Shaping a minibinder for a redoxin surface

How does a small helical protein hold on to a surface that is partly oily and partly polar? On this redoxin domain-containing protein from Actinomycetota, the site combines alanine, leucine and proline with charged side chains and exposed backbone. A binder must cover the nonpolar part while making up for any hydrogen bonds to water that it displaces.

The target sequence: MTHRKALAALSLVLALTLSACSGSGTTTGNKSFVSGNGTVTFLDVSNRVAAPKISGITLTGTTFTLVPGTIGVLNVWASWCAPCRAEAPTLAALALKYPEVSFVGVLTRDNIATAQAFVNRFSLPYPTLKDDSILLGFHNSLIANAIPSTVIIDKSGKVAGRISGEVTVASLTDLIDRIRAE

The starting binder, 66 residues long: NLIAKVYSRYKKRLGLPDDEKNRIIKEQFRRFERALRRAQREGSEEAFEQADAQARILVILLELFD

Predicted complex (target, then binder):
Amino acid sequence: MTHRKALAALSLVLALTLSACSGSGTTTGNKSFVSGNGTVTFLDVSNRVAAPKISGITLTGTTFTLVPGTIGVLNVWASWCAPCRAEAPTLAALALKYPEVSFVGVLTRDNIATAQAFVNRFSLPYPTLKDDSILLGFHNSLIANAIPSTVIIDKSGKVAGRISGEVTVASLTDLIDRIRAE
Amino acid sequence: NLIAKVYSRYKKRLGLPDDEKNRIIKEQFRRFERALRRAQREGSEEAFEQADAQARILVILLELFD
Repeated sequence: MTHRKALAALSLVLALTLSACSGSGTTTGNKSFVSGNGTVTFLDVSNRVAAPKISGITLTGTTFTLVPGTIGVLNVWASWCAPCRAEAPTLAALALKYPEVSFVGVLTRDNIATAQAFVNRFSLPYPTLKDDSILLGFHNSLIANAIPSTVIIDKSGKVAGRISGEVTVASLTDLIDRIRAE
Repeated sequence: NLIAKVYSRYKKRLGLPDDEKNRIIKEQFRRFERALRRAQREGSEEAFEQADAQARILVILLELFD
């Protein structure tokens, strides 16, 4: 009789502990996850900081300035970077899919001739800035020394997300579509 | 083969209405065909690499709009 009461008490305690694990979930403002070979970060609107002015001379000698009111996608790359080459068709395709989104490249640690050959090979449908000094203004919002790196800027000119490492269709589409829906 | 994949998938979109998605795909198909014709004319490795890149972009677009 004592063993049956002890088993019943243990079963009741176990059932109560299982019930205690069913608390309500909490929402977070920022989300990070791994997608393909890259780390994807989405920043809640309240946690966003202003991007620096994105302006400069392109590989072809023209001037580009990212203007407010559109979503921006800034991609940091070099021609010698194998994962940069691997993602280039994806970036080109997404730039064509989202003509209302302003795509821009930033060349880092490369020479102009090999960078231009990269652009020609992939016929990138967006400009690339030849001077990476603008990246200093991103501070903690961009890991510029690890390429490729991609930053998504919302319509208000704030950093809304980033991808550290190779972009995939899924990773960049998810960020653009979330930010477009705001 | 990438070229065969391009023509097989593009063929499935022939006759569809000329909406925004199909206009984007048609424009990329024209870019691919121009690059391929240039590569066939010139025979250079660089020209064929450009044609390959345009084909890859087109396959991704076709998958995105599927």

Nothing here is measured in the laboratory: all structures and binding effects are computed predictions. The binder meets the target mainly through its third helix, with help from its second. Replacements are always in the binder, and each variant is made from and compared with the best design so far.

What happens with R to K at position 31, where the second-helix arginine only grazes target L96?

Result: Predicted binding is improved, and K31 is carried forward. The lysine has no steady contact with the target, so the contacts leave the gain unexplained.

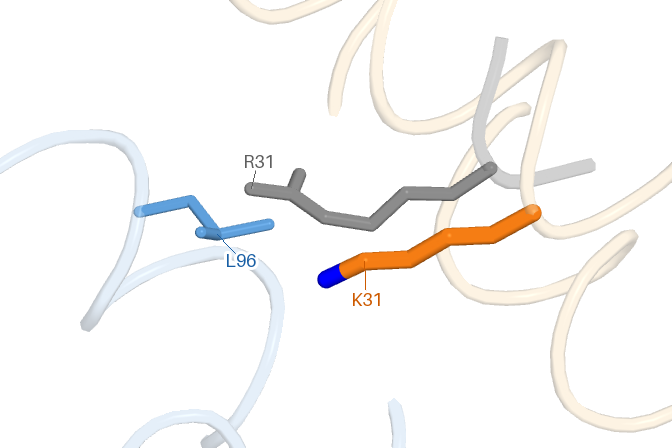
R to K at position 31 near target L96, with the old side chain gray, the new one orange and target residues blue. In every panel, a dashed line is a polar contact in that particular model; the text follows the consensus of the predictions, so the two can differ.

What about L to F at position 64, where the third-helix leucine rests against target L94 and K97?

Result: The variant scores far below the best design so far. The ring trades both partners for target V169, suggesting that it fits poorly in the leucine's space.

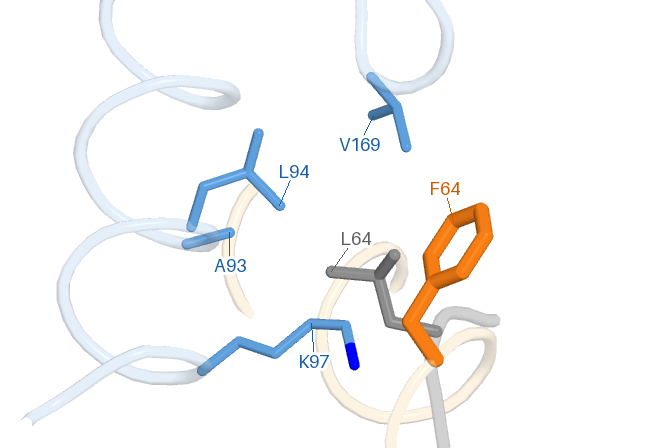
L to F at position 64, with target A93, L94, K97 and V169.

How do A to D at position 53, Q to M at 54 and L to V at 61 fare together? On the third helix, A53 touches target R121 and F122, Q54 hydrogen-bonds to their backbone and to S123, and L61 covers target A93 and L96.

Result: The modelled interface deteriorates. D53 forms a salt bridge with target R121, but M54 loses the glutamine's hydrogen bonds and V61 no longer reaches target L96. The losses may outweigh the new charge pair, though no replacement is isolated.

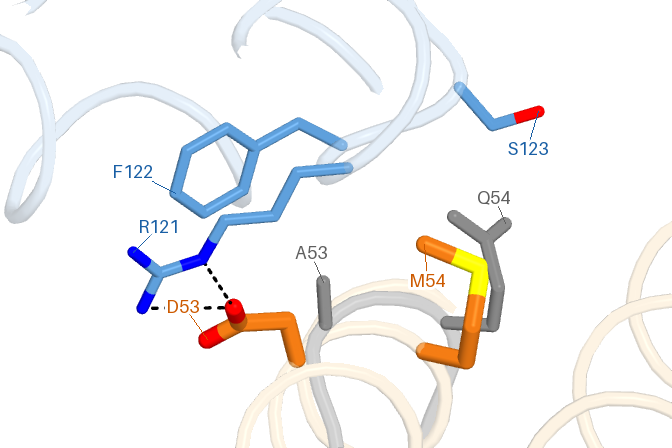
Q to M at position 54 and A to D at 53, with target R121, F122 and S123.

Binder Q50 hydrogen-bonds to the backbone of target N120 and leans on R121. What follows from Q to E at position 50?

Result: Predicted binding is sharply reduced, and the variant has no reliable placement. Glutamate lacks the amide's hydrogen-bond donor, which may matter more than having a charge opposite to the target arginine's.

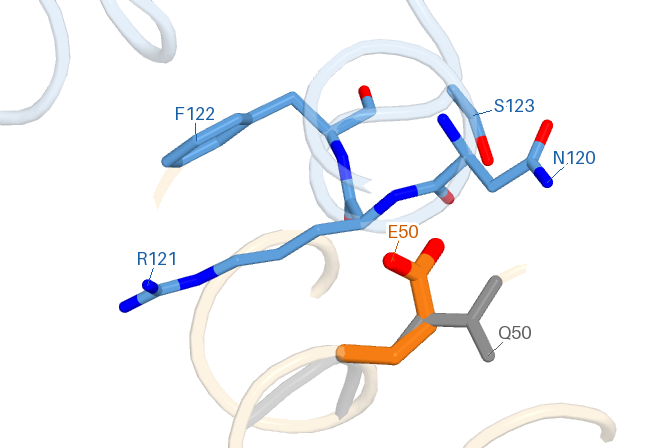
Q to E at position 50, overlaid on the earlier pose, with target N120, R121, F122 and S123.

What if I to L at position 24, E to D at 49 and L to R at 64 come together? I24 brushes target L96, E49 lies against target R121, and L64 meets target L94 and K97.

Result: This combination underperforms badly in silico, and its position on the target is uncertain. A positive charge beside target L94 and K97 is a plausible problem, but the three effects cannot be separated.

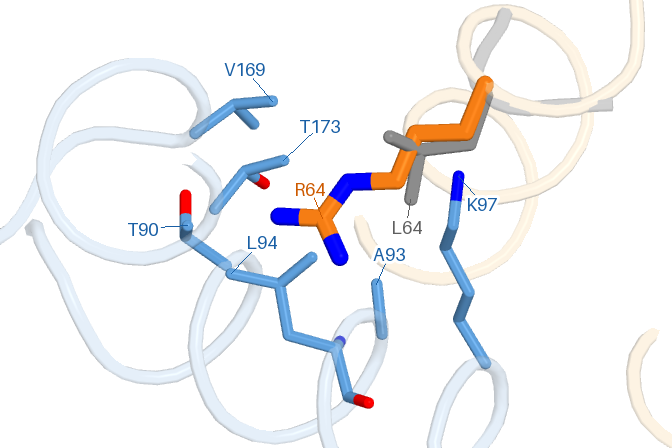
L to R at position 64, overlaid on the earlier pose, with target T90, A93, L94, K97, V169 and T173.

Binder I57 sits mid-interface on target P89, A92 and A93. What does I to R at position 57 do?

Result: It is expected to hurt greatly. Arginine reaches the backbone of target S123 but leaves A93, while binder residues 50, 53 and 54 lose contacts with target R121. This nonpolar patch probably suits a compact hydrocarbon better than a long, charged chain.

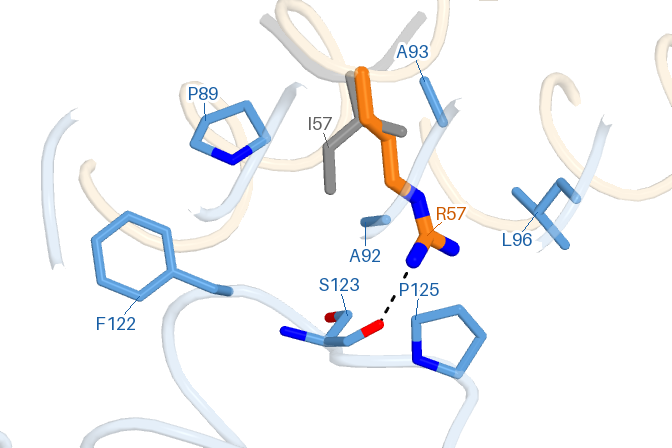
I to R at position 57, with target P89, A92, A93, L96, F122, S123 and P125.

How about E to A at position 49, removing the acid that lies against target R121?

Result: Predicted binding is essentially unchanged, and E49 stays. Alanine hardly reaches the arginine, so that contact seems to contribute little.

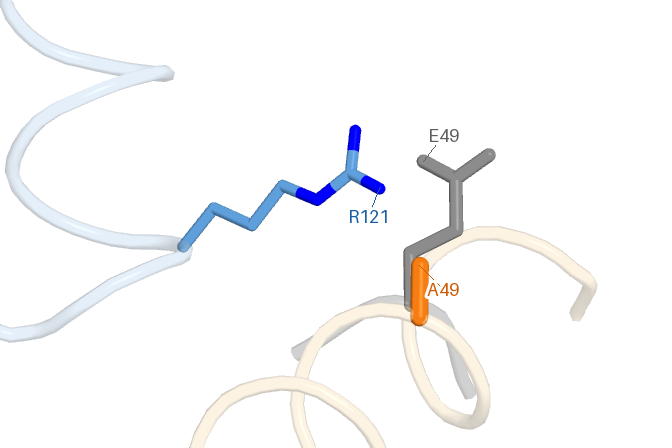
E to A at position 49, with target R121.

Binder I60 covers target P89 and A93. What comes of I to M at position 60?

Result: The variant scores far below the best design so far. Methionine adds target T90 and V169, while binder A53 loses target R121. The longer, more flexible chain may disturb how the helix sits.

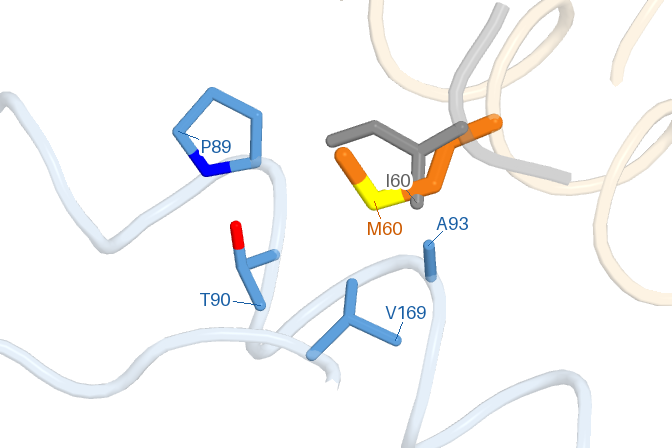
I to M at position 60, with target P89, T90, A93 and V169.

What about I to F at position 24, where the second helix just skims target L96?

Result: The modelled interface deteriorates. The ring does settle against target L96, but binder A53 and Q54 lose their contacts with target R121. Bulk at one edge may shift the other.

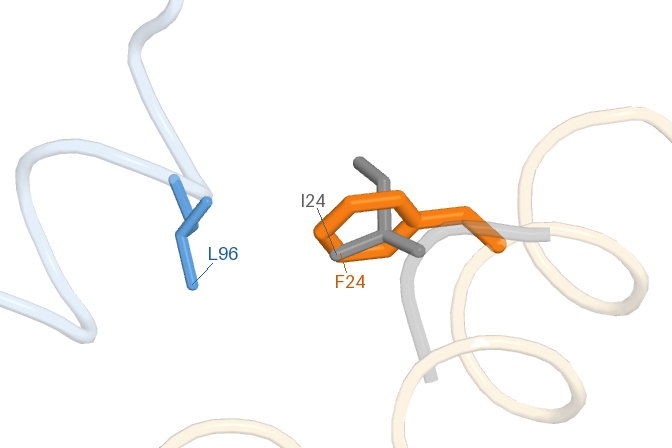
I to F at position 24, with target L96.

How does I to Y at position 60 fare, replacing the isoleucine over target P89 and A93?

Result: Predicted binding is greatly reduced, with no trustworthy pose. Taken with the methionine variant, this suggests little tolerance for a longer side chain here.

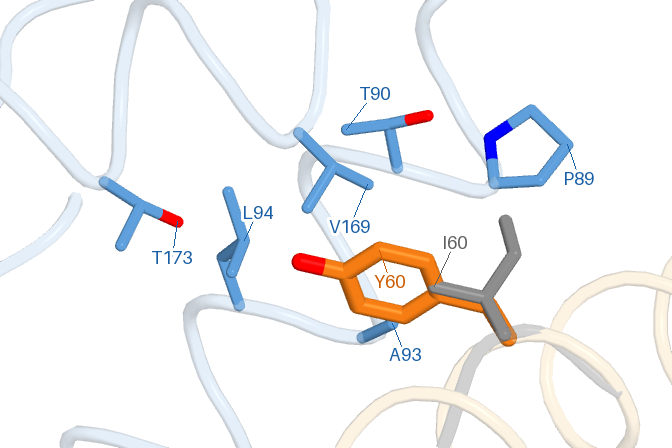
I to Y at position 60, overlaid on the earlier pose, with target P89, T90, A93, L94, V169 and T173.

What do A to S at position 53, Q to E at 54 and R to Y at 56 do together? A53 touches target R121 and F122, Q54 bonds to their backbone and to S123, and R56 lies on target P89.

Result: The variant underperforms by a wide margin in silico. S53 bonds to the backbone of target R121 and Y56 keeps P89, but E54 retains only the bond to target S123. Losing the amide donor may contribute, though the other replacements could share responsibility.

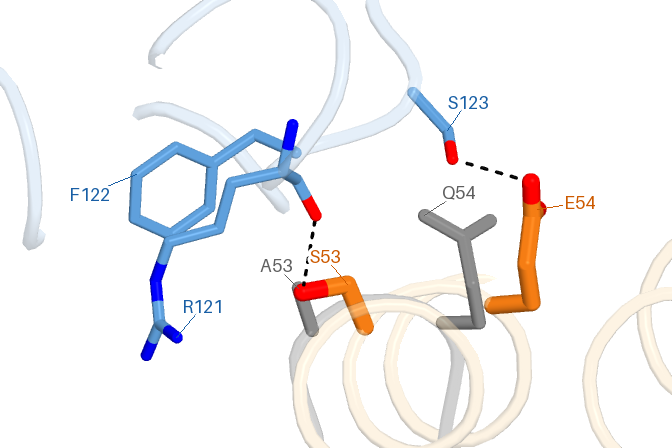
A to S at position 53 and Q to E at 54, with target R121, F122 and S123.

Binder L61 spans target A93 and L96. What happens with L to M at position 61?

Result: It is expected to hurt. Methionine keeps both partners, and binder L64 even gains contacts, so the contact pattern offers no explanation. Leucine's branched shape may simply fit better.

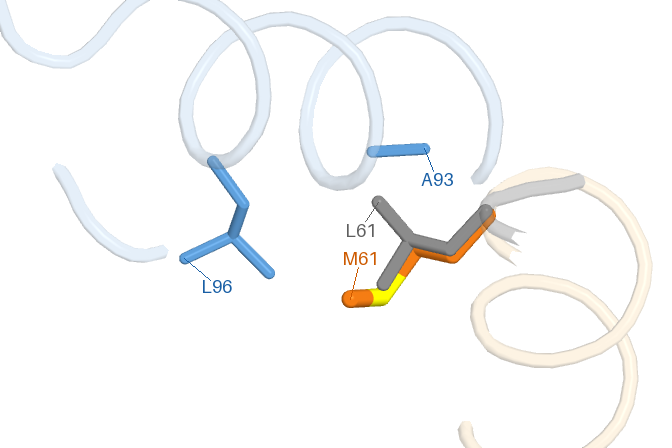
L to M at position 61, with target A93 and L96.

What about Q to R at position 28, L to F at 36 and E to D at 49? On the second helix, Q28 grazes target L96 and L36 has no steady partner, while third-helix E49 touches target R121.

Result: The variant outperforms the best design so far in silico, and all three replacements are kept. R28 lies against target L96 and S123 and hydrogen-bonds to the backbone of F122 and S123. F36 stays off the target, D49 keeps target R121, and binder Q50 loses its contacts. Arginine's reach and donors suit exposed carbonyls, but the gain belongs to the set.

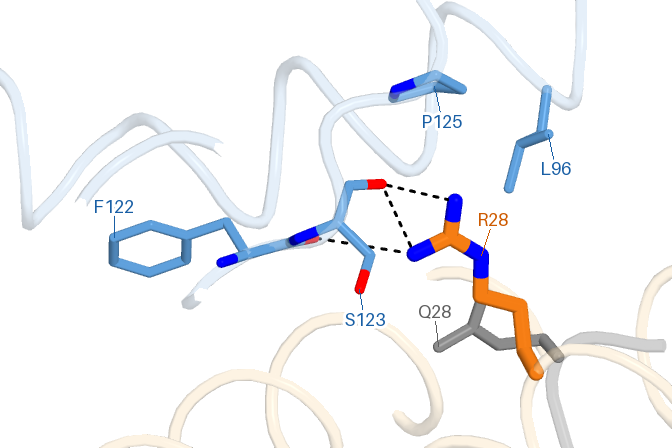
Q to R at position 28, with target L96, F122, S123 and P125.

Binder L64 now touches target A93, L94 and K97. How does L to A at position 64 fare?

Result: Predicted binding is reduced. Alanine retains only target K97, probably leaving the nonpolar patch underfilled.

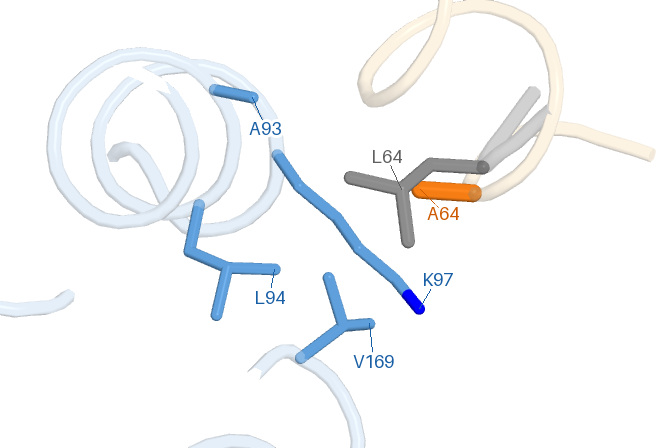
L to A at position 64, with target A93, L94, K97 and V169.

What follows from L to F at position 62, a third-helix residue with no steady target contact?

Result: The modelled interface improves, and F62 is carried forward. The ring stays off the target too, but binder Q50 regains target R121 and binder Q54 bonds to the backbone of target F122. The effect may be indirect, through the binder's own packing.

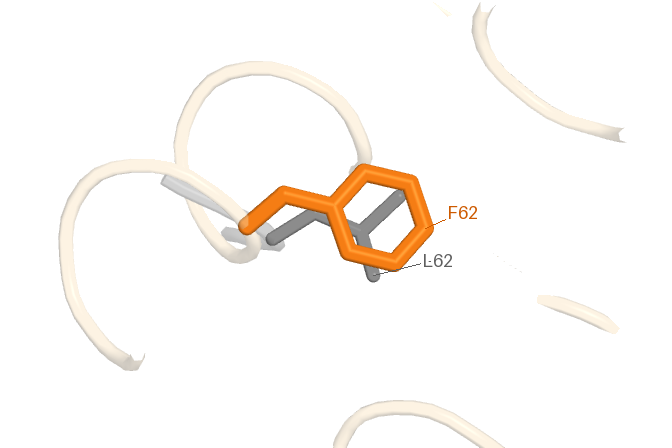
L to F at position 62, with no target residue near enough to draw.

What about D to E at position 49, lengthening the acid that touches target R121?

Result: The variant scores level with the best design so far, and D49 stays. Glutamate keeps the same contact, again suggesting a tolerant position.

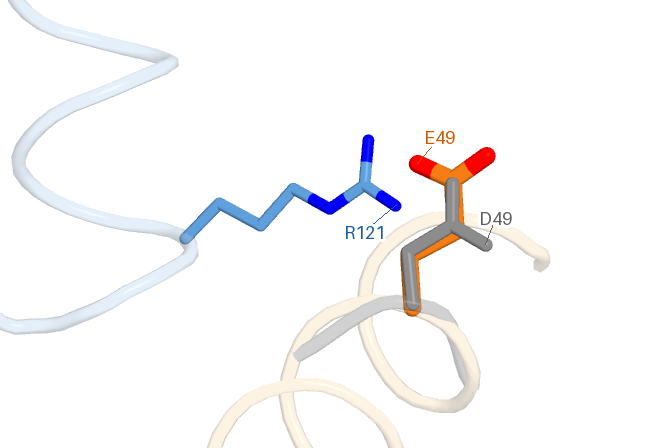
D to E at position 49, with target R121.

How do K to R at position 31, Q to R at 50 and L to F at 61 fare? K31 now touches target S123, Q50 engages target N120 and R121, and L61 covers target A93 and L96.

Result: Together they are expected to hurt considerably. R31 hydrogen-bonds to target S123 and F61 keeps both partners, but R50 loses target N120, and binder Q54 its bond to target F122. R50 may also repel target R121, though no single cause is established.

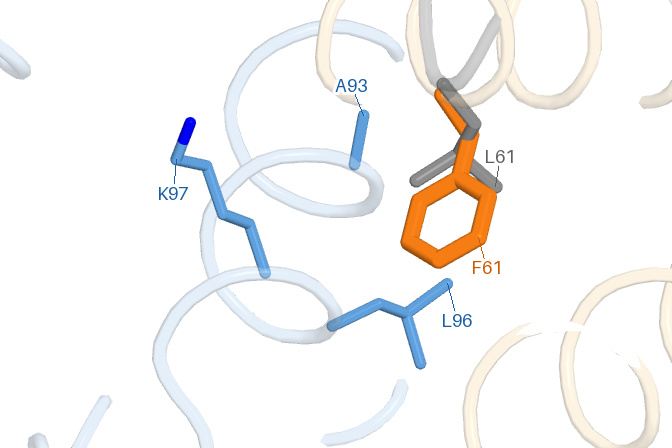
L to F at position 61, with target A93, L96 and K97.

What happens with Q to M at position 50, L to M at 61 and L to F at 64? Q50 engages target N120 and R121, L61 meets target A93 and L96, and L64 meets target A93, L94 and K97.

Result: The modelled interface deteriorates severely. M61 and F64 keep their partners and F64 adds target V169, but M50 forms no hydrogen bond, and binder F65 loses target K97. Both leucine replacements also scored lower alone, so several costs may combine.

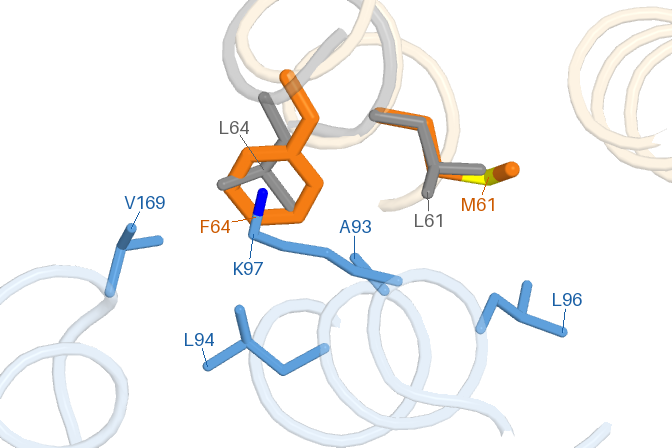
L to F at position 64 and L to M at 61, with target A93, L94, L96, K97 and V169.

The best design overall carries R28, K31, F36, D49 and F62. It scores far above the start, with a confidently predicted interface.

Its sequence: NLIAKVYSRYKKRLGLPDDEKNRIIKERFRKFERAFRRAQREGSEEAFDQADAQARILVILFELFD

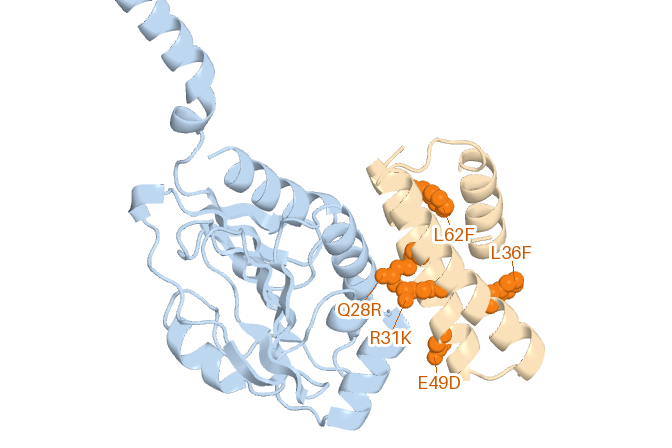
The final complex, with the target pale blue, the binder pale orange and side chains that differ from the start as orange spheres.

So what does this target want? The predictions favor branched, medium-sized hydrocarbons along the target helix from P89 to K97, supplied by binder I57, I60, L61 and L64 and flanked by I24 and F65. Along target N120 to S123, they favor hydrogen-bond donors that reach the backbone: binder Q50, Q54 and probably R28, with small A53 alongside. They also favor lysine at binder position 31 and phenylalanine at 62, for less evident reasons, while position 49 tolerates alanine or either acid.

The predictions argue against rings at binder positions 24, 60 and 64, methionine at 60 or 61, arginine at 57, shrinking L64, and giving up the amide at 50 or, less certainly, 54. An added contact often comes with a poorer modelled fit.